# Reading a minibinder's interface with RimM

The starting design is a 74-residue helical minibinder set against ribosome maturation factor RimM from Bacteroidota.

Target: MDLEVIGYFSKTHGVKGQLIIKADKDFFIDDVKAVFIETPTGIAPYFVKTFSESNNGFIIELEDIDAVEKAKKLIGKQVRINADLINETEAEFDWMGYEVIDKHYGSLGTVFSVSDNGQQVLVTIKFKEKEVILPLADDFIEKIDENEKKLFFNAPEGLIDVYLTDI

Starting binder: SEKLERKIVEIAIYFTEYGFEFSEEEKRILEEVRESGSIEELERRYRENPENEAARRVLSLLRSDMEVLRRHLQ

Folding the sequences together gives this model.
Amino acid sequence: MDLEVIGYFSKTHGVKGQLIIKADKDFFIDDVKAVFIETPTGIAPYFVKTFSESNNGFIIELEDIDAVEKAKKLIGKQVRINADLINETEAEFDWMGYEVIDKHYGSLGTVFSVSDNGQQVLVTIKFKEKEVILPLADDFIEKIDENEKKLFFNAPEGLIDVYLTDI
Amino acid sequence: SEKLERKIVEIAIYFTEYGFEFSEEEKRILEEVRESGSIEELERRYRENPENEAARRVLSLLRSDMEVLRRHLQ
């Protein structure tokens, strides 16, 4: 089995021990069941519960890494996978038509425009007759359901309310 | 209008502060802009001391986000 470095753990994500992998997005990765991480006794497998794309890499949940304290121990470590799972990307991820479901507001509607500010992907939905532009920052993404085209979102408190106030 | 500009500044801070890593000085500048609702004082500070890299970086990022928002919120 040939292993290839795809990135490194850059920070924790959420309160349940998820991790952000910072990676160059010139490729995409098929169904990942394990990642390989260097330990004092050698490279060891860590089994994957969930694995999804983010703006600057990937969001991963590992079996047995179920607390922030455990996840913090992995920060800075290189992440390796089976090289056979790596594919050169042919297309950008397409958010058009995704339903955005916010933790506090519920459904915000369906993405009808996608843009960026040079650093972040921006999606536009229509909520309560207002056009709302949301940045797809990793901290705001709870999960992505590609089969149902649903983006589960946790917007920072107050952002959506700014759009709803009169000018 | 003044109300629209304040709204644009407020949203831009959300975009900027969650898009980048910031020093403690840069974070203080962002909070000052949030409290005032305007970039005017930050612009004055930069004019008076163009060598201040923290002020330059924050101002540049906010202006970029505000430009995007102005195009969409007209």

All structures and outcomes here come from computation, not from experiment.

Binder helix 1 runs along a mostly nonpolar stretch of RimM, from I167 past V162 and Y163 to P135 and F140. The following loop meets target Q119, while helix 4 reaches target N117, I133 and Y163. Every target residue discussed is numbered above 100, so lower numbers belong to the binder.

Each mutant is built on and compared with the reference, the best design so far.

## Helix 1 and the adjoining loop

K7 hydrogen-bonds to the target backbone at V162 and T165, F15 rests on L122, I133 and P135, and Y18 covers F140 and P156. Would I regret ordering K7W, F15R and Y18V together?

Result: Probably; predicted binding is far worse. The mutant cannot be placed reliably on RimM. A charge in F15's nonpolar site is a plausible cause, though the swaps are not separated.

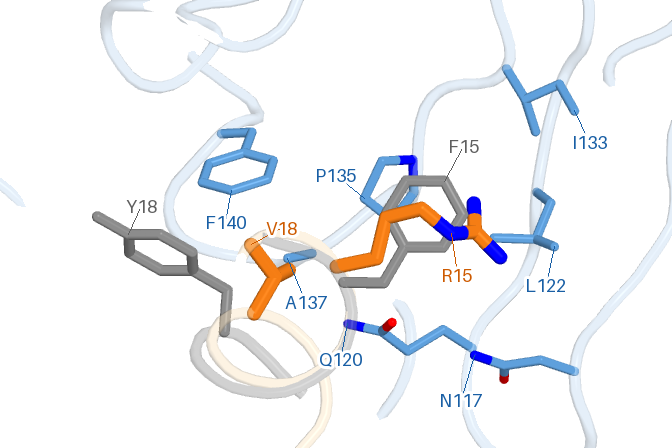
F15R and Y18V overlaid on the earlier pose near target L122, I133 and F140, with old side chains gray, new ones orange and target residues blue. These views use one predicted model apiece and draw its polar contacts as dashes; some don't hold up in repeat predictions, and the text doesn't count them.

Y14 lies across target P156, G158 and L159 and hydrogen-bonds to the E157 backbone; Y18 meets F140, and S64 grazes N117. With Y14L, Y18Q and S64Q, would the complex be more or less stable?

Result: Less stable, by prediction, with no dependable binding geometry. Removing both rings may leave the surface around target P156 poorly covered.

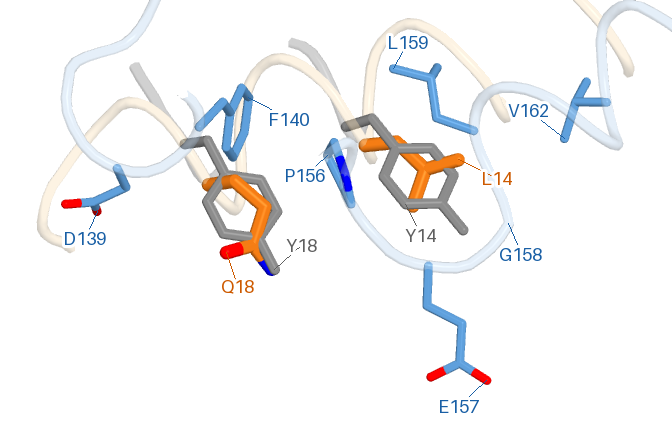
Y14L and Y18Q beside target F140, P156 and L159.

Y18 contacts target F140 and P156, G19 only brushes Q120, and F22 has no lasting contact. Do Y18A, G19A and F22W make a better or a worse binder?

Result: A better binder, as modelled, and the new reference. A18 still reaches F140, A19 settles against Q120, and L61 gains contact with Q119, while W22 finds no steady partner. Small methyl groups may let this turn sit snugly, but no single swap can take the credit.

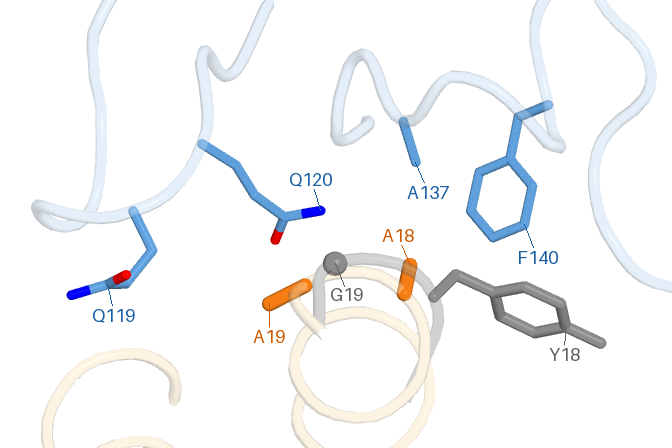
Y18A and G19A near target Q120 and F140, with the old binder overlaid on the new pose.

I11 sits against target V162 and Y163, A18 against F140, and F20 against Q119. Following I11E, A18E and F20S, how does the mutant compare with the reference?

Result: It is predicted to bind far worse, and its placement is uncertain. Carboxylates are costly to remove from water, so two glutamates probably suit these nonpolar surfaces poorly.

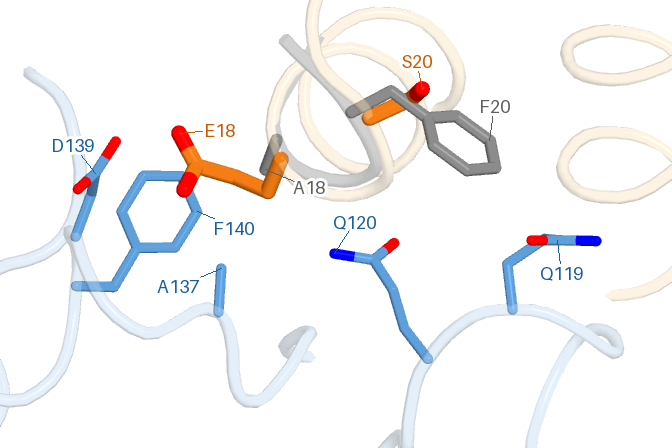
A18E and F20S overlaid on the earlier pose near target Q119, D139 and F140.

## The face formed by helices 1 and 4

Y14 spans the target's P156–L159 stretch, A18 touches F140, and H72 leans on I133. Is a mutant with Y14A, A18T and H72I an order I'd regret?

Result: Probably; computed binding falls sharply. No trustworthy pose emerges, but alanine cannot replace tyrosine's broad ring or its hydroxyl, which may account for part of the loss.

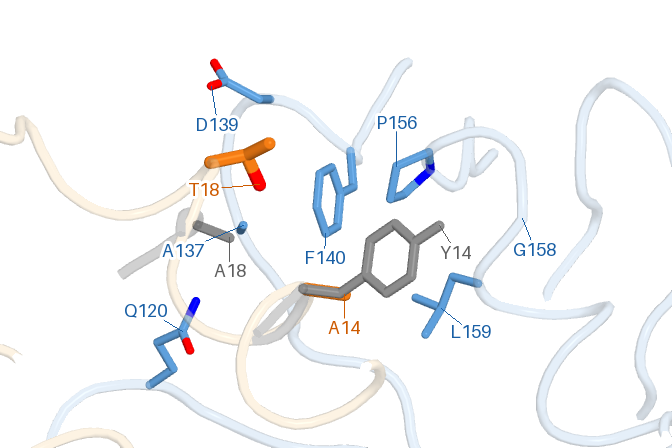
Y14A and A18T overlaid on the earlier pose near target F140, P156 and L159.

In the reference, Y14 hydrogen-bonds to the backbone of target E157, S64 to the backbone of N117, and D65 to N117 as well. If Y14L, S64I and D65E go in, is the complex more or less stable?

Result: Much less stable in the model. L14 keeps only L159, I64 touches N117 and Q119, E65 bonds to N117 and Q120, and F15 picks up L159. These gains apparently fail to repay the lost ring and backbone hydrogen bonds.

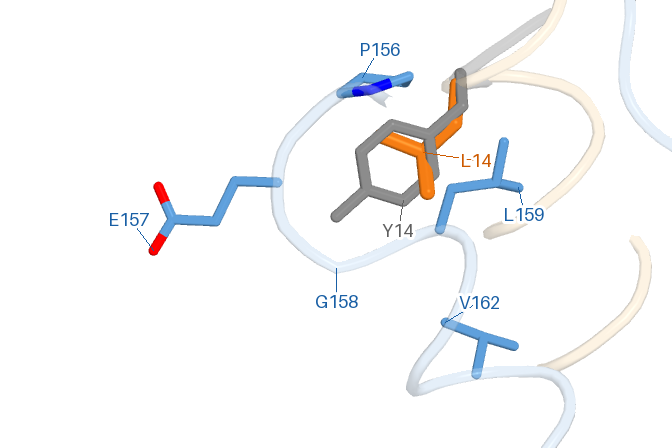
Y14L beside target P156, E157 and L159, with the old binder overlaid on the new pose.

S1 just reaches target I167, while F15 occupies the patch formed by L122, I133 and P135. Would you judge the binder better or worse with S1I and F15Y?

Result: Far worse in predicted binding, with no reliable pose. Since position 1 is peripheral, suspicion falls on tyrosine's hydroxyl, which adds length and polarity in a greasy site. An effect of S1I is not excluded.

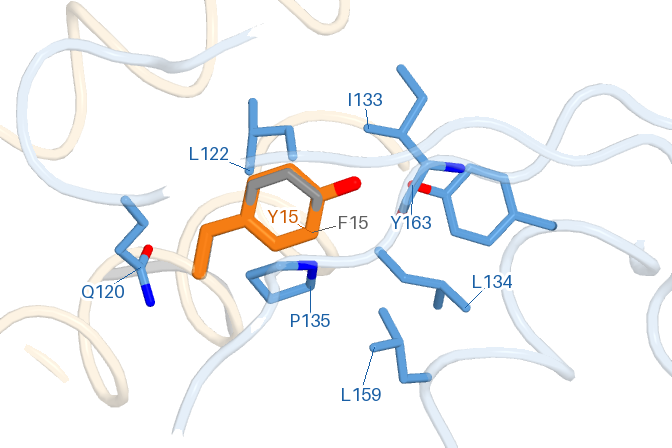
F15Y overlaid on the earlier pose among target L122, I133 and P135.

E10 touches target V162, I11 touches V162 and Y163, and D65 hydrogen-bonds to N117. After E10I, I11V and D65F, how does binding compare with the reference?

Result: It is expected to be worse. I10 scarcely reaches V162, although V11 keeps both partners and adds L159. F65 lies against N117 and Q120, and S64's bond shifts from the N117 backbone to its side chain. Phenylalanine's inability to replace D65's hydrogen bond may contribute.

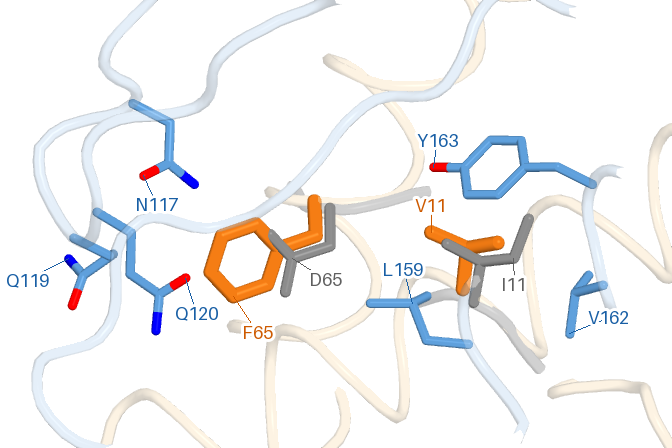
I11V and D65F with target N117, Q120, V162 and Y163.

I11 and F15 cover the target's nonpolar middle, including V162, Y163 and I133, while A19 meets Q120. Would ordering I11K, F15Y and A19E be cause for regret?

Result: Probably; modelled binding is much weaker, and the mutant has no convincing placement. Both charge signs at position 11 have now accompanied large losses, consistent with a site that prefers hydrocarbon, though F15Y is also a suspect.

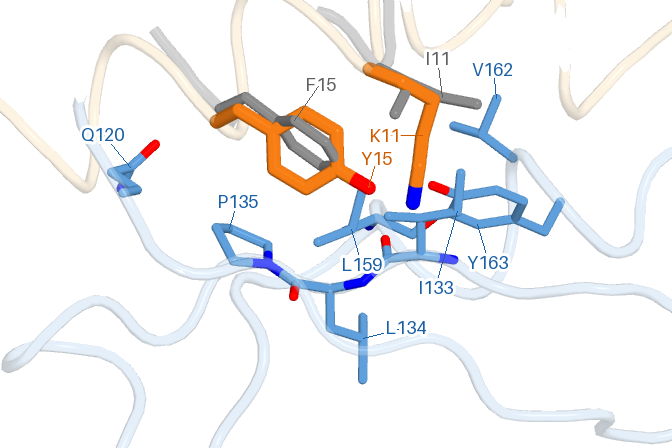
F15Y and I11K overlaid on the earlier pose near target I133, V162 and Y163.

F15 contacts target L122, I133 and P135, D65 bonds to N117, and H72 rests on I133. Would F15L, D65Y and H72R leave the complex more or less stable?

Result: More stable, by prediction, and this mutant becomes the reference. L15 keeps L122 and P135 while its backbone bonds to Q120. Y65 hydrogen-bonds to N117 and Q120 and touches L122, and R72 keeps I133 while forming a salt bridge with E131. Both pair a polar tip with a body that can cover nonpolar surface, which may suit this mixed region.

Elsewhere, K7's backbone partner changes from V162 to Y163, and its charge comes near the like charge of target K130. L61 loses Q119, and S64 loses its bond to N117.

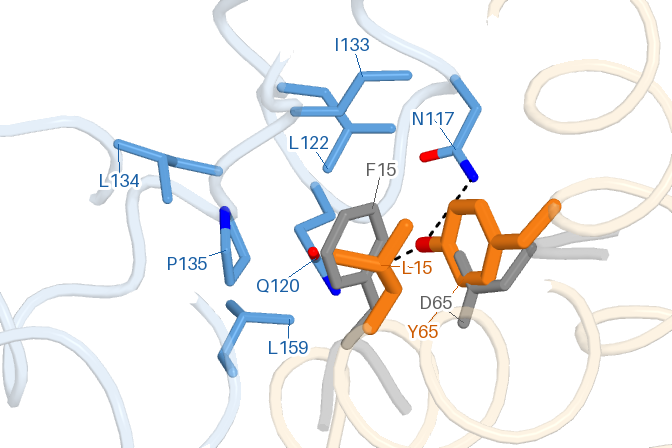
F15L and D65Y with target N117, Q120, L122 and P135.

## Around the target's Q120 and E157 loops

Y14 follows target P156 through L159 and bonds to the E157 backbone, while L61 skims N117. Do Y14W and L61Y yield a better or a worse binder?

Result: A much worse one, as computed. W14 retains P156, G158 and L159 but loses E157. Y61 bonds to Q119, yet the contacts of L15 with Q120, A18 with P135 and F20 with Q119 disappear. An aromatic ring alone may be insufficient at position 14.

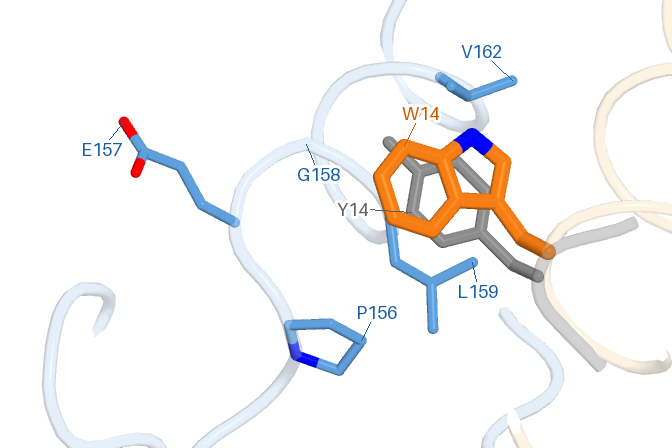
Y14W against target P156, E157, G158 and L159.

A19 touches target Q120, and R72 pairs with E131 while lying on I133. Following A19Y and R72L, where does the mutant stand against the reference?

Result: Its predicted binding is far worse. Y19 adds P135, A137 and hydrogen bonds to the V121 and L136 backbones; L72 touches E131 and I133 but cannot form a salt bridge. The lost charge pair, or strain from a bulky loop residue, may outweigh the added contacts.

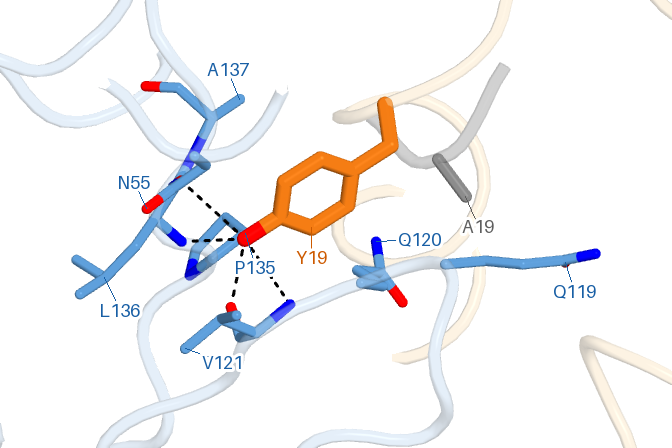
A19Y among target Q120, V121, P135, L136 and A137.

I11 meets target V162 and Y163, while Y65 links N117, Q120 and L122. Might I regret ordering I11V with Y65Q?

Result: Probably; binding is predicted to weaken. V11 keeps the same partners, but Q65 retains only the Q120 bond, and R72 exchanges its salt bridge for a hydrogen bond to T124. The helix 4 losses offer one explanation, and valine's smaller volume another.

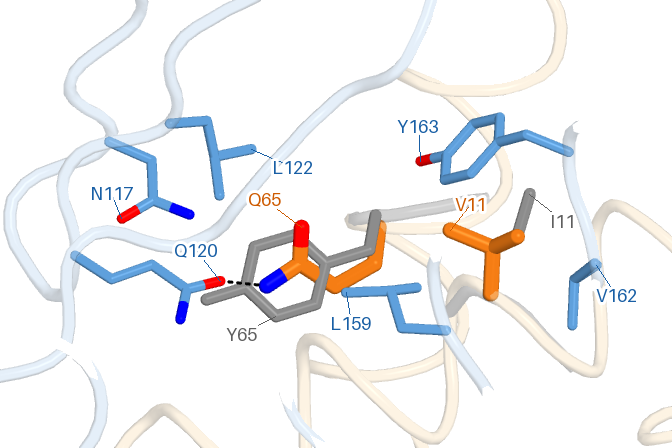
I11V and Y65Q near target N117, Q120 and V162, with the old binder overlaid on the new pose.

L15 nestles against target L122 and P135, and both it and A19 contact Q120. With L15W and A19H, does the complex gain or lose stability?

Result: It loses a great deal in the model. W15 adds I133, H19 and L61 reach Q119, and R72 bonds to T124, while F20 loses Q119 and Y14 lies less closely on E157. The contacts do not clearly explain so large a drop; crowding is possible.

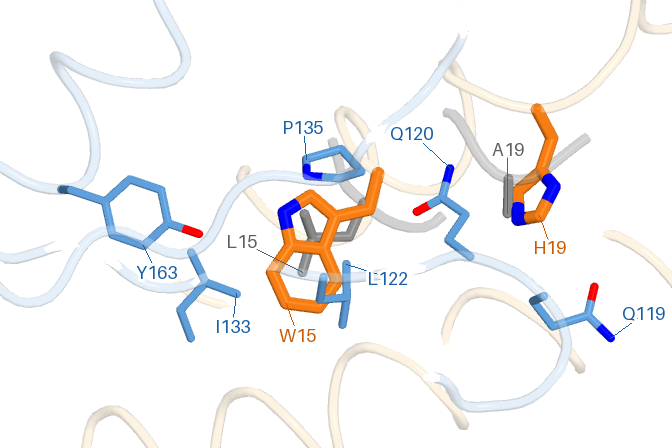
L15W and A19H with target Q119, Q120, I133 and P135.

## The rims of the interface

K7 lies along target V162, Y163 and I167, near K130, and bonds to the Y163 and T165 backbones. A19 meets Q120, and R72 pairs with E131. Is the binder better or worse with K7F, A19L and R72Y?

Result: Far worse, by prediction, and no pose can be trusted. Any relief from repulsion by K130 probably comes at the price of lysine's hydrogen bonds and arginine's salt bridge.

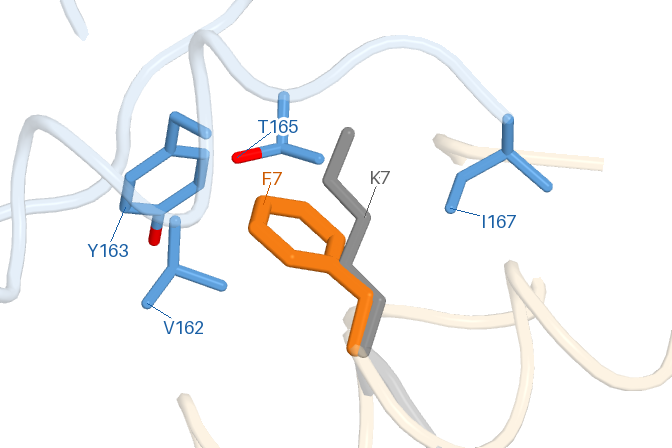
K7F overlaid on the earlier pose beside target V162, Y163, T165 and I167.

E10 rests on target V162, and Y14 covers P156 through L159. After E10Y and Y14K, how does the mutant measure up to the reference?

Result: It is expected to bind far worse. Y10 reaches I167, and K14 keeps the E157 backbone bond and touches G158 and V162, but gives up P156 and L159. L15 also trades Q120 and L122 for L159. The hydrogen bond alone seems unable to stand in for tyrosine.

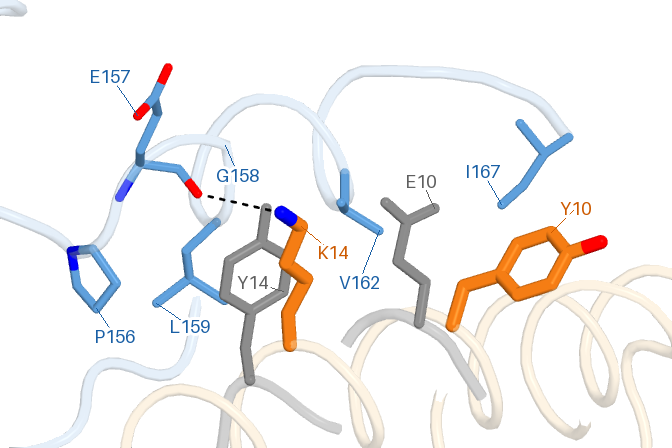
Y14K and E10Y with target P156, E157, V162 and I167.

F20 lies against target Q119, and L61 lightly brushes N117. Are F20P and L61S swaps I'd regret ordering?

Result: No, predicted binding improves, and this mutant becomes the reference. P20 only grazes Q119, S61 has no lasting target contact, and L15 loses L122, so the contacts do not explain the gain. Proline may stiffen the loop, but that is conjecture.

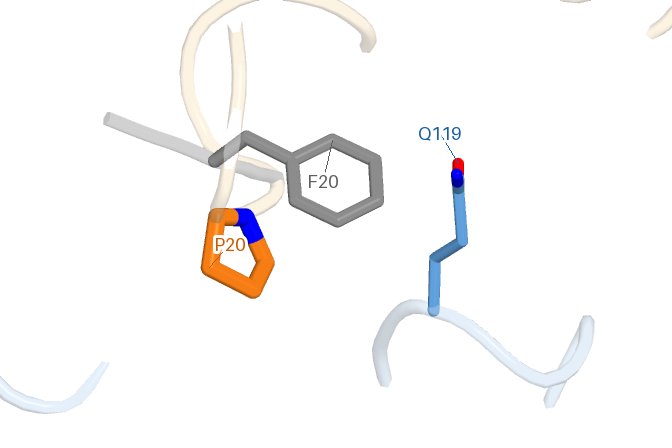
F20P beside target Q119.

## What RimM asks of a binder

The best design carries F15L, Y18A, G19A, F20P, F22W, L61S, D65Y and H72R. Its interface is modelled with confidence, and it is predicted to bind far better than the start.

Final binder: SEKLERKIVEIAIYLTEAAPEWSEEEKRILEEVRESGSIEELERRYRENPENEAARRVLSSLRSYMEVLRRRLQ

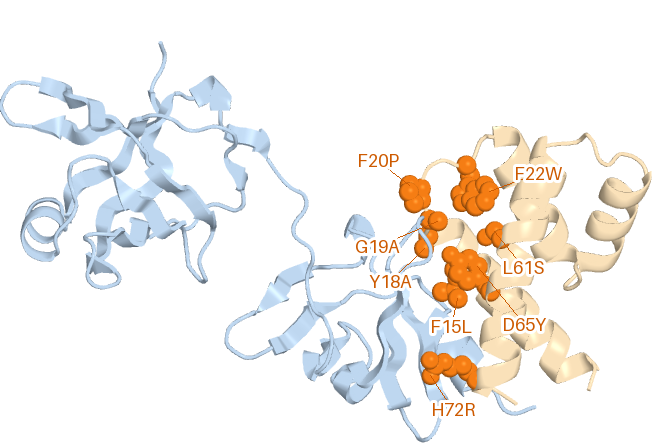
The whole final complex, with the target pale blue, the binder pale orange and side chains that differ from the start as orange spheres.

Because the swaps come in groups, preferences at single positions are inferences. Along helix 1, the predictions favor lysine at 7 to bond with the target backbone at Y163 and T165, and isoleucine at 11 against V162 and Y163. They favor tyrosine at 14, which both covers P156–L159 and bonds to the E157 backbone, and a moderately sized nonpolar residue such as leucine at 15, beside P135. Alanines at 18 and 19 and proline at 20 suit the turn.

On helix 4, they favor side chains that combine nonpolar contact with polar bonding: tyrosine at 65 for target N117, Q120 and L122, and arginine at 72 for E131 and I133.

The predictions argue against aromatics at 7, charge or a smaller side chain at 11, replacing Y14, tyrosine, tryptophan or arginine at 15, bulk at 19, and giving up the salt bridge at 72. Extra contacts alone are a poor guide to predicted binding on this surface.